Side-chain substitutions in a nanobody against a bacterial TROVE domain-containing protein

A tryptophan on a helix, with leucine, isoleucine and phenylalanine nearby, marked the site on the target, a bacterial TROVE domain-containing protein. Neighboring loops added a methionine and several polar or charged side chains, including two arginines.

Target sequence: MLNAYGFEGPVWDAAKKQATNALVEVARRRGRIAYSELVAQITALSLEPHDPRLFHLLGEISSEEDAAGRGMLTAIVVHKFGDMQPGPGFFELAKSRGRNTKDMLACWIAEFNKVHDYWANKRAGT

Starting nanobody sequence: DVQLVESGGGLVQPGGSLRLSCAASESISSVNILAWYRQGPGEQRELVAVILSDGITFYADSVKGRFTISRDNAKNMVYLLMSNLRPEDTAVYYCNRFFGKPWGQGTQVTVSS

Predicted complex (target, then binder):
């Protein structure tokens, strides 16, 4: 049974878990990761860095993490070159989840810091 | 817990330059994000420049190409080099860590002929 993005459900779930685990490790070291570097961590399915399906995967991850109060985890996924910030999809999602995106830099940096603070300072059992 | 004190403001003509300084009370080497903000007359405080612990910087569109943020972890200093200043850059400038609660007094920059 294919999901809405054209993948078998278990394959999609495995890819989402791989991406989430990679992002959590990056967040724990207060880092950031390029789209191309993140895609290299996803072996359950083949995605290109600019694949619209990657953006859907990241959107699901950020929505789930935000709903859990941990911040929009994909704030740490950025362009490798150019502005070195998240793509437009991050800001569209942030707006839909109640963030003020009028000042996009401030919006992104606030979420970036929230994600880092949550994961870098997290202690077991707290 | 890290206190940040701004200095270096003053009166400058349009097109002029200033370097703002921000002295930290403790080591900033572990502070992931440091930033300069500004608040103009009757305006809300706005983010101007950001520097991450690895030295990567980001700027508000209004100051790109004119302002440079830097940090000196050994001296516990953050700087804002402002060039080609314009009247609309007139504001009180603040240095803070992101999610830092106490704001300092700031340093006034006035760009006027």
């Amino acid at each position: 049974m294919l999901n809405a993005y054209g993948f078998e459900g278990p394959v999609w779930d495995a890819a989402k878990k791989q991406a989430t685990n990679a992002l959590v490790e990056v967040a724990r070291r207060r880092g950031r990761i390029a789209y191309s570097e993140l895609v290299a961590q996803i072996t359950a399915l083949s995605l290109e860095p600019h694949d619209p399906r990657l953006f859907h995967l990241l959107g699901e991850i950020s929505s789930e993490e935000d709903a859990a109060g941990r911040g929009m985890l994909t704030a740490i996924v950025v362009h490798k070159f150019g502005d070195m910030q998240p793509g437009p999809g991050f800001f569209e999602l942030a707006k839909s989840r109640g963030r003020n995106t009028k000042d996009m830099l401030a919006c992104w940096i606030a979420e970036f810091n929230k994600v880092h603070d949550y994961w870098a300072n997290k202690r077991a059992g707290t | 817990d890290v206190q940040l004190v701004e200095s270096g403001g003053g009166l400058v003509q349009p097109g002029g330059s200033l370097r703002l300084s921000c002295a930290a009370s403790e080591s900033i080497s572990s502070v992931n994000i440091l930033a300069w903000y500004r608040q103009g007359p009757g305006e809300q405080r706005e983010l101007v420049a950001v520097i991450l612990s690895d030295g990567i910087t980001f700027y508000a569109d209004s100051v790109k190409g004119r302002f440079t943020i830097s940090r000196d972890n050994a001296k516990n200093m953050v700087y804002l080099l402002m060039s080609n200043l314009r009247p609309e850059d007139t504001a009180v400038y603040y240095c803070n860590r992101f999610f830092g609660k106490p704001w300092g007094q700031g340093t006034q920059v006035t760009v006027s002929s």

Residues are numbered sequentially along each chain, not by an antibody convention. All structures were modeled, and the effects on binding are estimates that have not been tested by experiment.

In the starting model, the nanobody met the target helix with I33 of CDR1, framework residue L47, V50, L52 and F58 of CDR2, and F98 and F99 of CDR3. Its N32, D54 and I56 reached the target's loop arginines. Each mutant was made from and compared with the best design at that point, called the parent.

The CDR2 substitution F58V was predicted to be strongly deleterious. In the parent, the phenyl ring lay against target M84 and Q85 in a loop and L105 and W108 in the helix, bridging these parts of the site. The mutant could not be placed reliably on the target. Valine is hydrophobic but short and branched, and it probably could not span the same space.

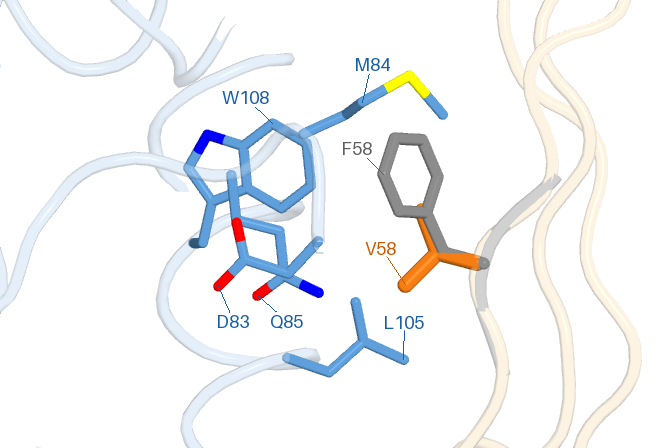
F58V laid onto the parent's pose near target M84, Q85, L105 and W108, with the old side chain in gray, the new one in orange and target residues in blue. Throughout, dashed lines are the polar contacts of just the one model drawn; the discussion ignores those that don't recur across predictions.

In CDR1, N32Q was expected to reduce affinity. The asparagine had rested against target R30 and formed a hydrogen bond with target H116, whereas the mutant had no dependable binding geometry. Glutamine carries the same amide one methylene farther from the backbone, which may have put it out of position for that bond.

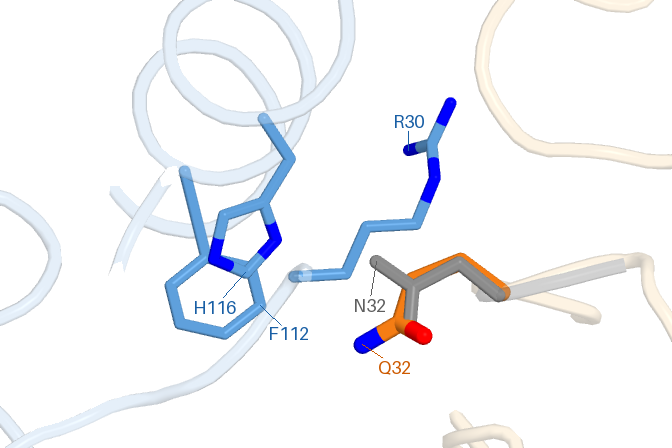
N32Q with target R30, F112 and H116.

L52T, in CDR2, was computed to be highly unfavorable. The leucine had made a nonpolar contact with the ring of target F112. Threonine is shorter and bears a hydroxyl group, so it would probably cover an aromatic surface less well, although the mutant complex was too uncertain to confirm this.

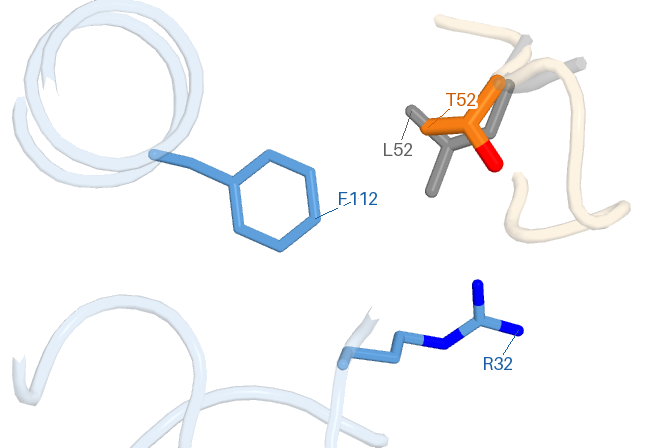
L52T superimposed on the parent's pose, beside target R32 and F112.

A large loss of affinity was predicted for V50Y. The parent's valine sat against target I109, which nanobody I33 and F98 also touched, and no convincing complex emerged with tyrosine. A plausible explanation is crowding, since a phenol ring needs far more room than a valine occupies.

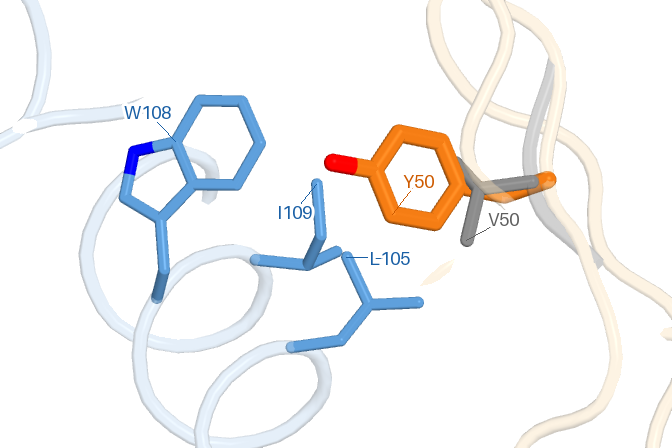
V50Y laid onto the parent's pose, with target L105, W108 and I109.

The F58W mutant was expected to reduce affinity sharply. Tryptophan preserved the aromatic character of the side chain that had fitted between target M84, Q85, L105 and W108, yet its placement was uncertain. Together with the valine result, this suggested that the space selected for size and shape, and that an aromatic ring alone was insufficient.

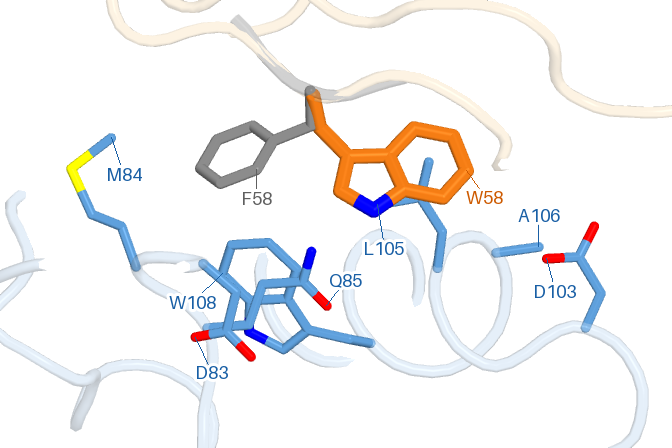
F58W overlaid on the parent's pose among target residues including M84, Q85, L105 and W108.

D54G was predicted to be deleterious. It removed the CDR2 carboxylate that had formed a salt bridge with target R32, and the mutant lacked a well-defined binding mode. Loss of the charge pair was the simplest explanation, though glycine might also have loosened the loop.

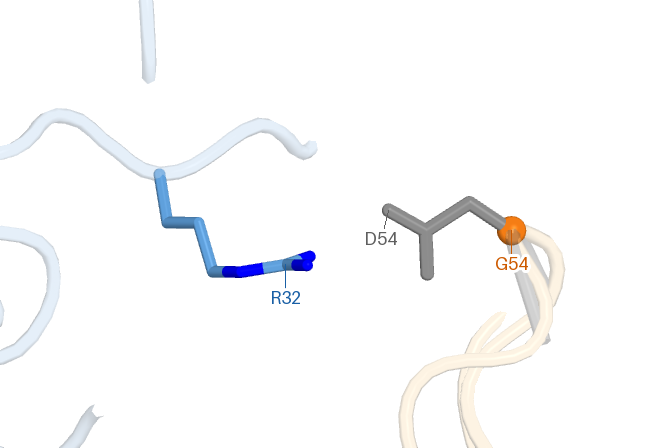
D54G on the parent's pose, next to target R32.

The combination N32E+F58N+F99L was computed to be very unfavorable. It altered the nanobody's contacts with target R30 and H116, with the surface around W108, and with N113, respectively, and gave no trustworthy model of what replaced them. A small polar asparagine seemed a poor substitute for the phenyl ring at position 58, but the effects of simultaneous substitutions could not be separated.

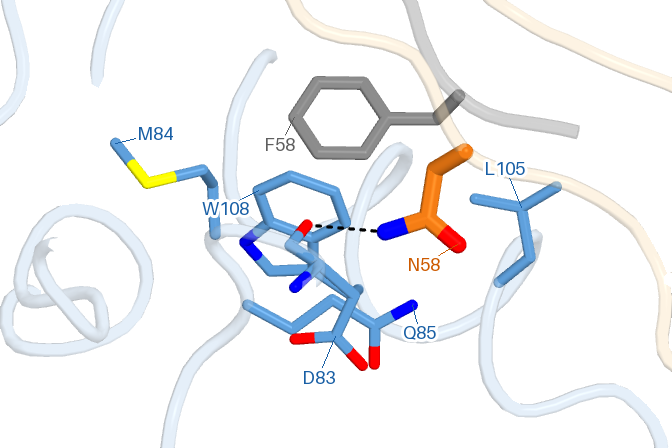
F58N with target D83, M84, Q85, L105 and W108.

For F58L, the predicted effect was strongly deleterious. Leucine is often a conservative replacement for phenylalanine, but here no reliable arrangement took the place of the parent's packing against target M84, Q85, L105 and W108. Smaller aliphatic side chains and a larger aromatic one had now all fared badly, implying a preference for a flat ring of phenylalanine's size.

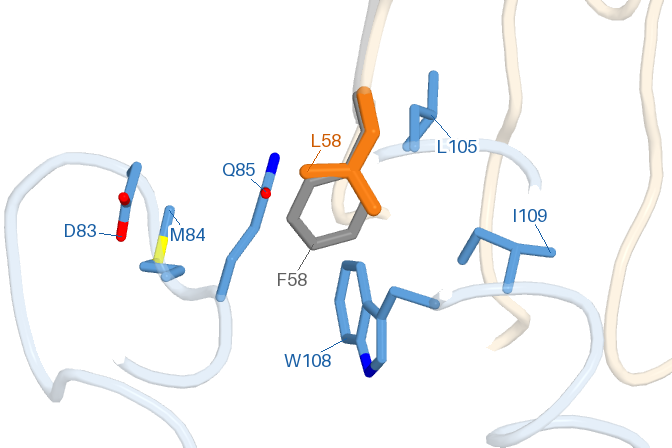
F58L with target M84, Q85, L105, W108 and I109.

N32Y+I56V+F98W was expected to lower affinity greatly. In the parent, N32 had contacted target R30 and H116, I56 had lain against R32 and M84, and F98 had covered I109, A110 and N113. The mutant enlarged two of these side chains and trimmed the other, and its position on the target was unresolved. Crowding or lost packing could have contributed, but no single substitution could be blamed.

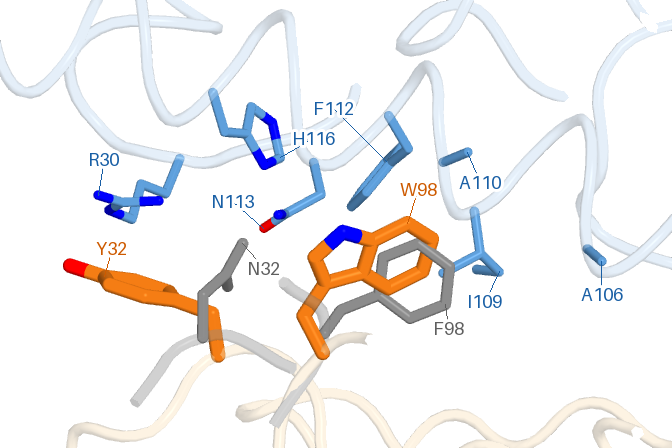
F98W and N32Y with target R30, I109, A110, F112, N113 and H116.

The CDR1 substitution S30G was predicted to be beneficial. Neither the serine nor the glycine made a persistent contact with the target, so the contacts did not explain the gain. Glycine can adopt backbone angles that are difficult for other residues and may have let the loop settle more comfortably. The S30G mutant became the parent.

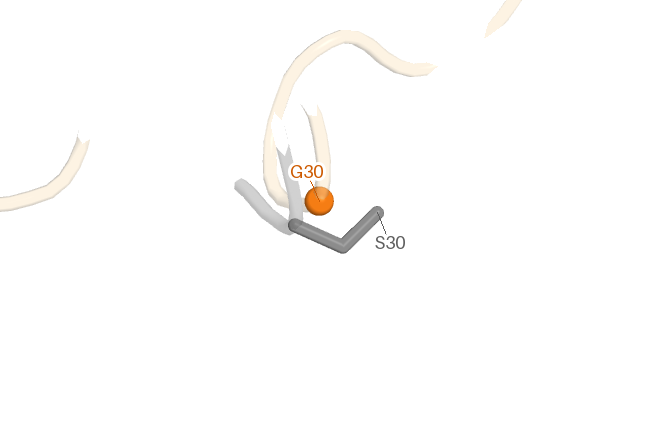
S30G in the nanobody, with no target residue close enough to be drawn.

In CDR3, F99Y was expected to enhance affinity substantially. The phenylalanine only grazed target N113 in this parent, whereas the tyrosine lay against target A110. The added hydroxyl group had no identified hydrogen bond to the target, so the benefit may have come from better seating of the ring on the helix, or from a more polar side chain suiting this position. F99Y was carried forward with S30G.

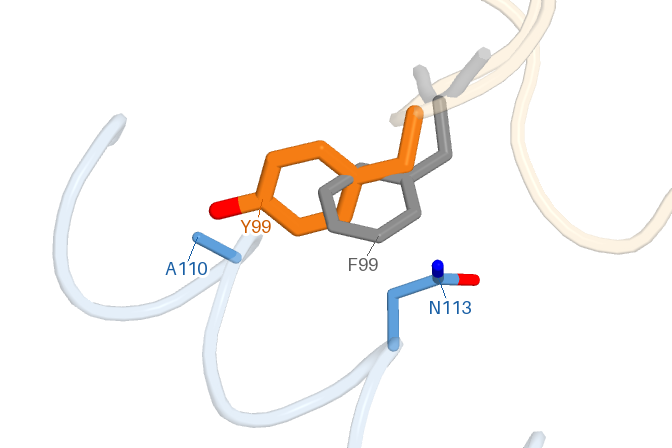
F99Y with target A110 and N113.

On this background, I56W was computed to be highly unfavorable. The isoleucine had fitted against target R32 and M84, and the tryptophan mutant could not be positioned with confidence. The bulky indole probably did not fit there, and it may also have disturbed nanobody D54 and F58, which shared those partners.

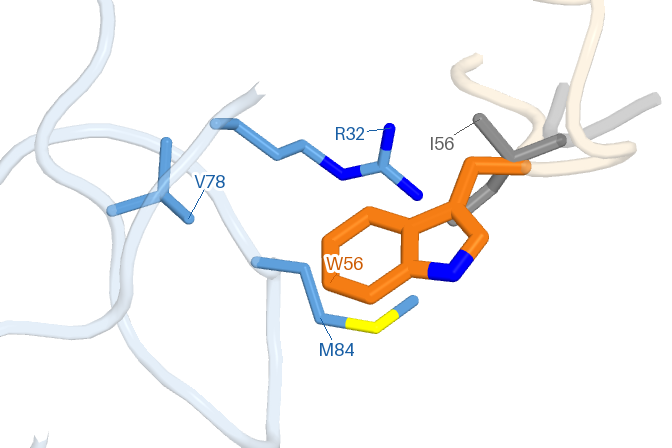
I56W laid onto the parent's pose, with target R32, V78 and M84.

A reduction in affinity was predicted for N32L. Leucine kept the contact with target R30 and also lay against target H116, but the hydrogen bond to that histidine was gone. Leucine resembles asparagine in shape while lacking its polar atoms, and in this parent the nonpolar contact apparently did not repay the lost bond. The substitution was set aside.

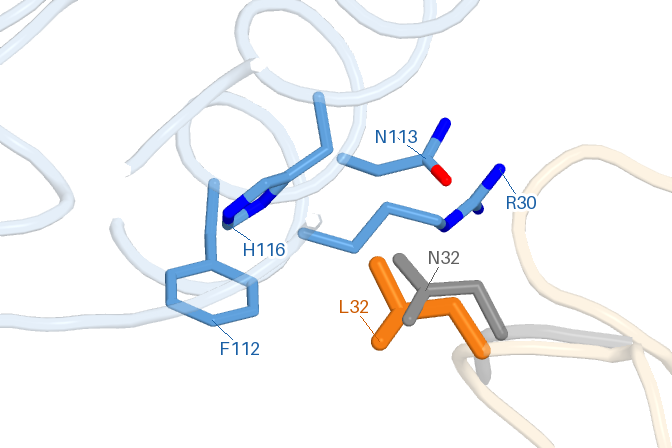
N32L with target R30, F112, N113 and H116.

The mutant V31I+N32L+Y99Q was computed to be favorable, and it became the parent. Nanobody I31 brushed target R30, where valine had made no lasting contact, and L32 now reached target F112 as well as R30 and H116. The backbone of nanobody G30 gained a hydrogen bond to target R30. In CDR3, Q99 exchanged the tyrosine's packing against target A110 for a hydrogen bond with N113, a natural pairing of amides.

Thus N32L, predicted to be deleterious alone, was accommodated in combination. The fuller packing of CDR1 and the new hydrogen bonds may have outweighed the lost bond to target H116. Neither V31I nor Y99Q was examined separately, however, so the gain could be assigned only to the set.

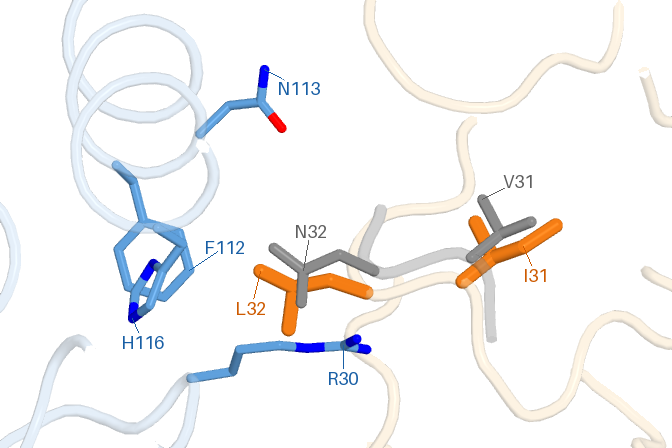
N32L and V31I with target R30, F112, N113 and H116.

L32F+D54M+F58L was predicted to be severely deleterious. It enlarged the side chain lying against target R30, F112 and H116, removed the charge paired with target R32, and replaced the ring beside target W108. No credible complex was obtained. Earlier single substitutions made the changes at nanobody positions 54 and 58 likely contributors, while the effect of L32F itself remained unknown.

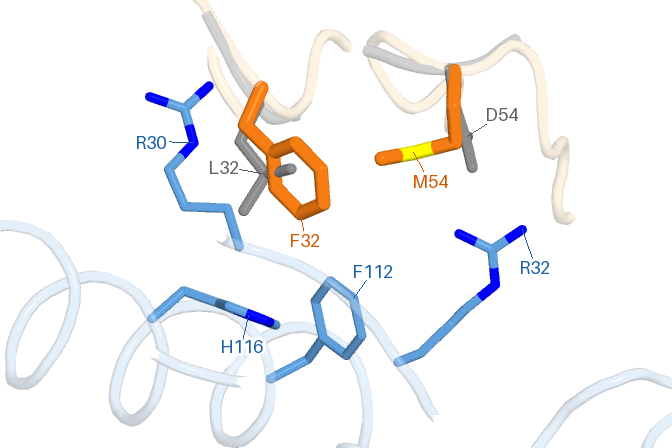
L32F and D54M superimposed on the parent's pose, with target R30, R32, F112 and H116.

F98W alone was predicted to be neutral. Tryptophan retained the phenylalanine's contacts with target I109, A110 and N113 and extended to A106, but the neighboring nanobody Q99 lost its hydrogen bond to N113. The added packing and the lost bond may have roughly canceled. The parent, with F98, was kept.

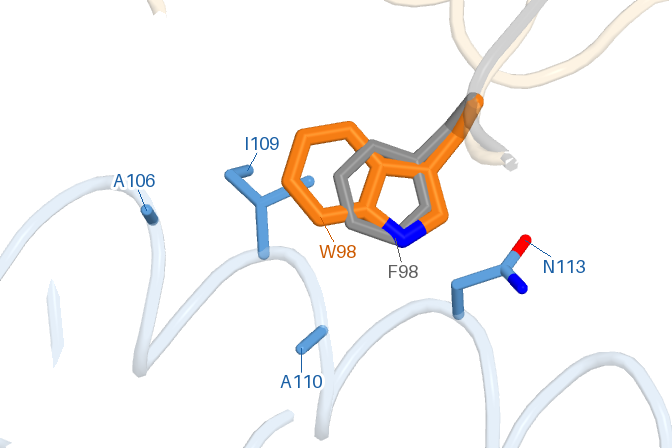
F98W with target A106, I109, A110 and N113.

The best design overall therefore differed from the start by S30G+V31I+N32L+F99Q. Its interface was modeled with confidence, and the substitutions together were expected to enhance affinity greatly over that of the starting nanobody.

Final nanobody sequence: DVQLVESGGGLVQPGGSLRLSCAASESISGILILAWYRQGPGEQRELVAVILSDGITFYADSVKGRFTISRDNAKNMVYLLMSNLRPEDTAVYYCNRFQGKPWGQGTQVTVSS

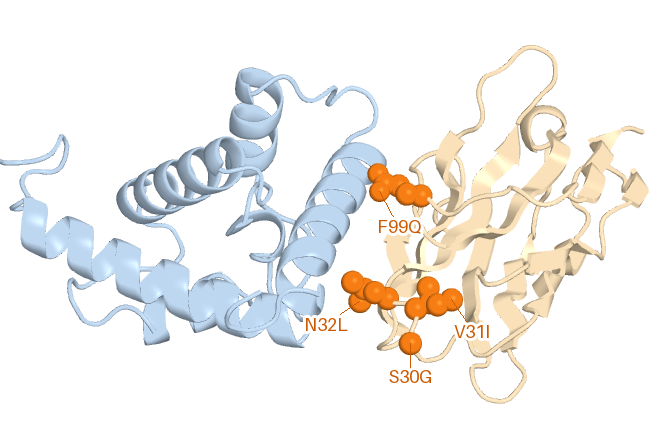
The whole final complex, with the target in pale blue, the nanobody in pale orange and the side chains that differ from the start as orange spheres.

For this target, the predictions favored a closely fitted hydrophobic surface over the helix and the adjoining loop. In the binder's CDR2, this meant phenylalanine at 58 against target M84, Q85, L105 and W108, a compact valine at 50 against I109, leucine at 52 against F112 and R32, and isoleucine at 56 against R32 and M84. An aromatic residue at binder position 98 covered target I109, A110 and N113, with phenylalanine and tryptophan about equal. Binder I33 and L47 completed this surface but were never varied.

Around that core, the predictions favored an aspartate at binder position 54 paired with target R32, and a side chain with a polar end at 99, either tyrosine against target A110 or, alongside the CDR1 changes, glutamine bonded to target N113. In CDR1 they favored glycine at 30, and leucine at 32 when accompanied by I31 and Q99. The changes to avoid, by the same predictions, were replacing F58, placing bulky rings at 50 or 56, putting a short polar residue at 52, removing the charge at 54, and giving up the hydrogen bond to target H116 without compensating contacts.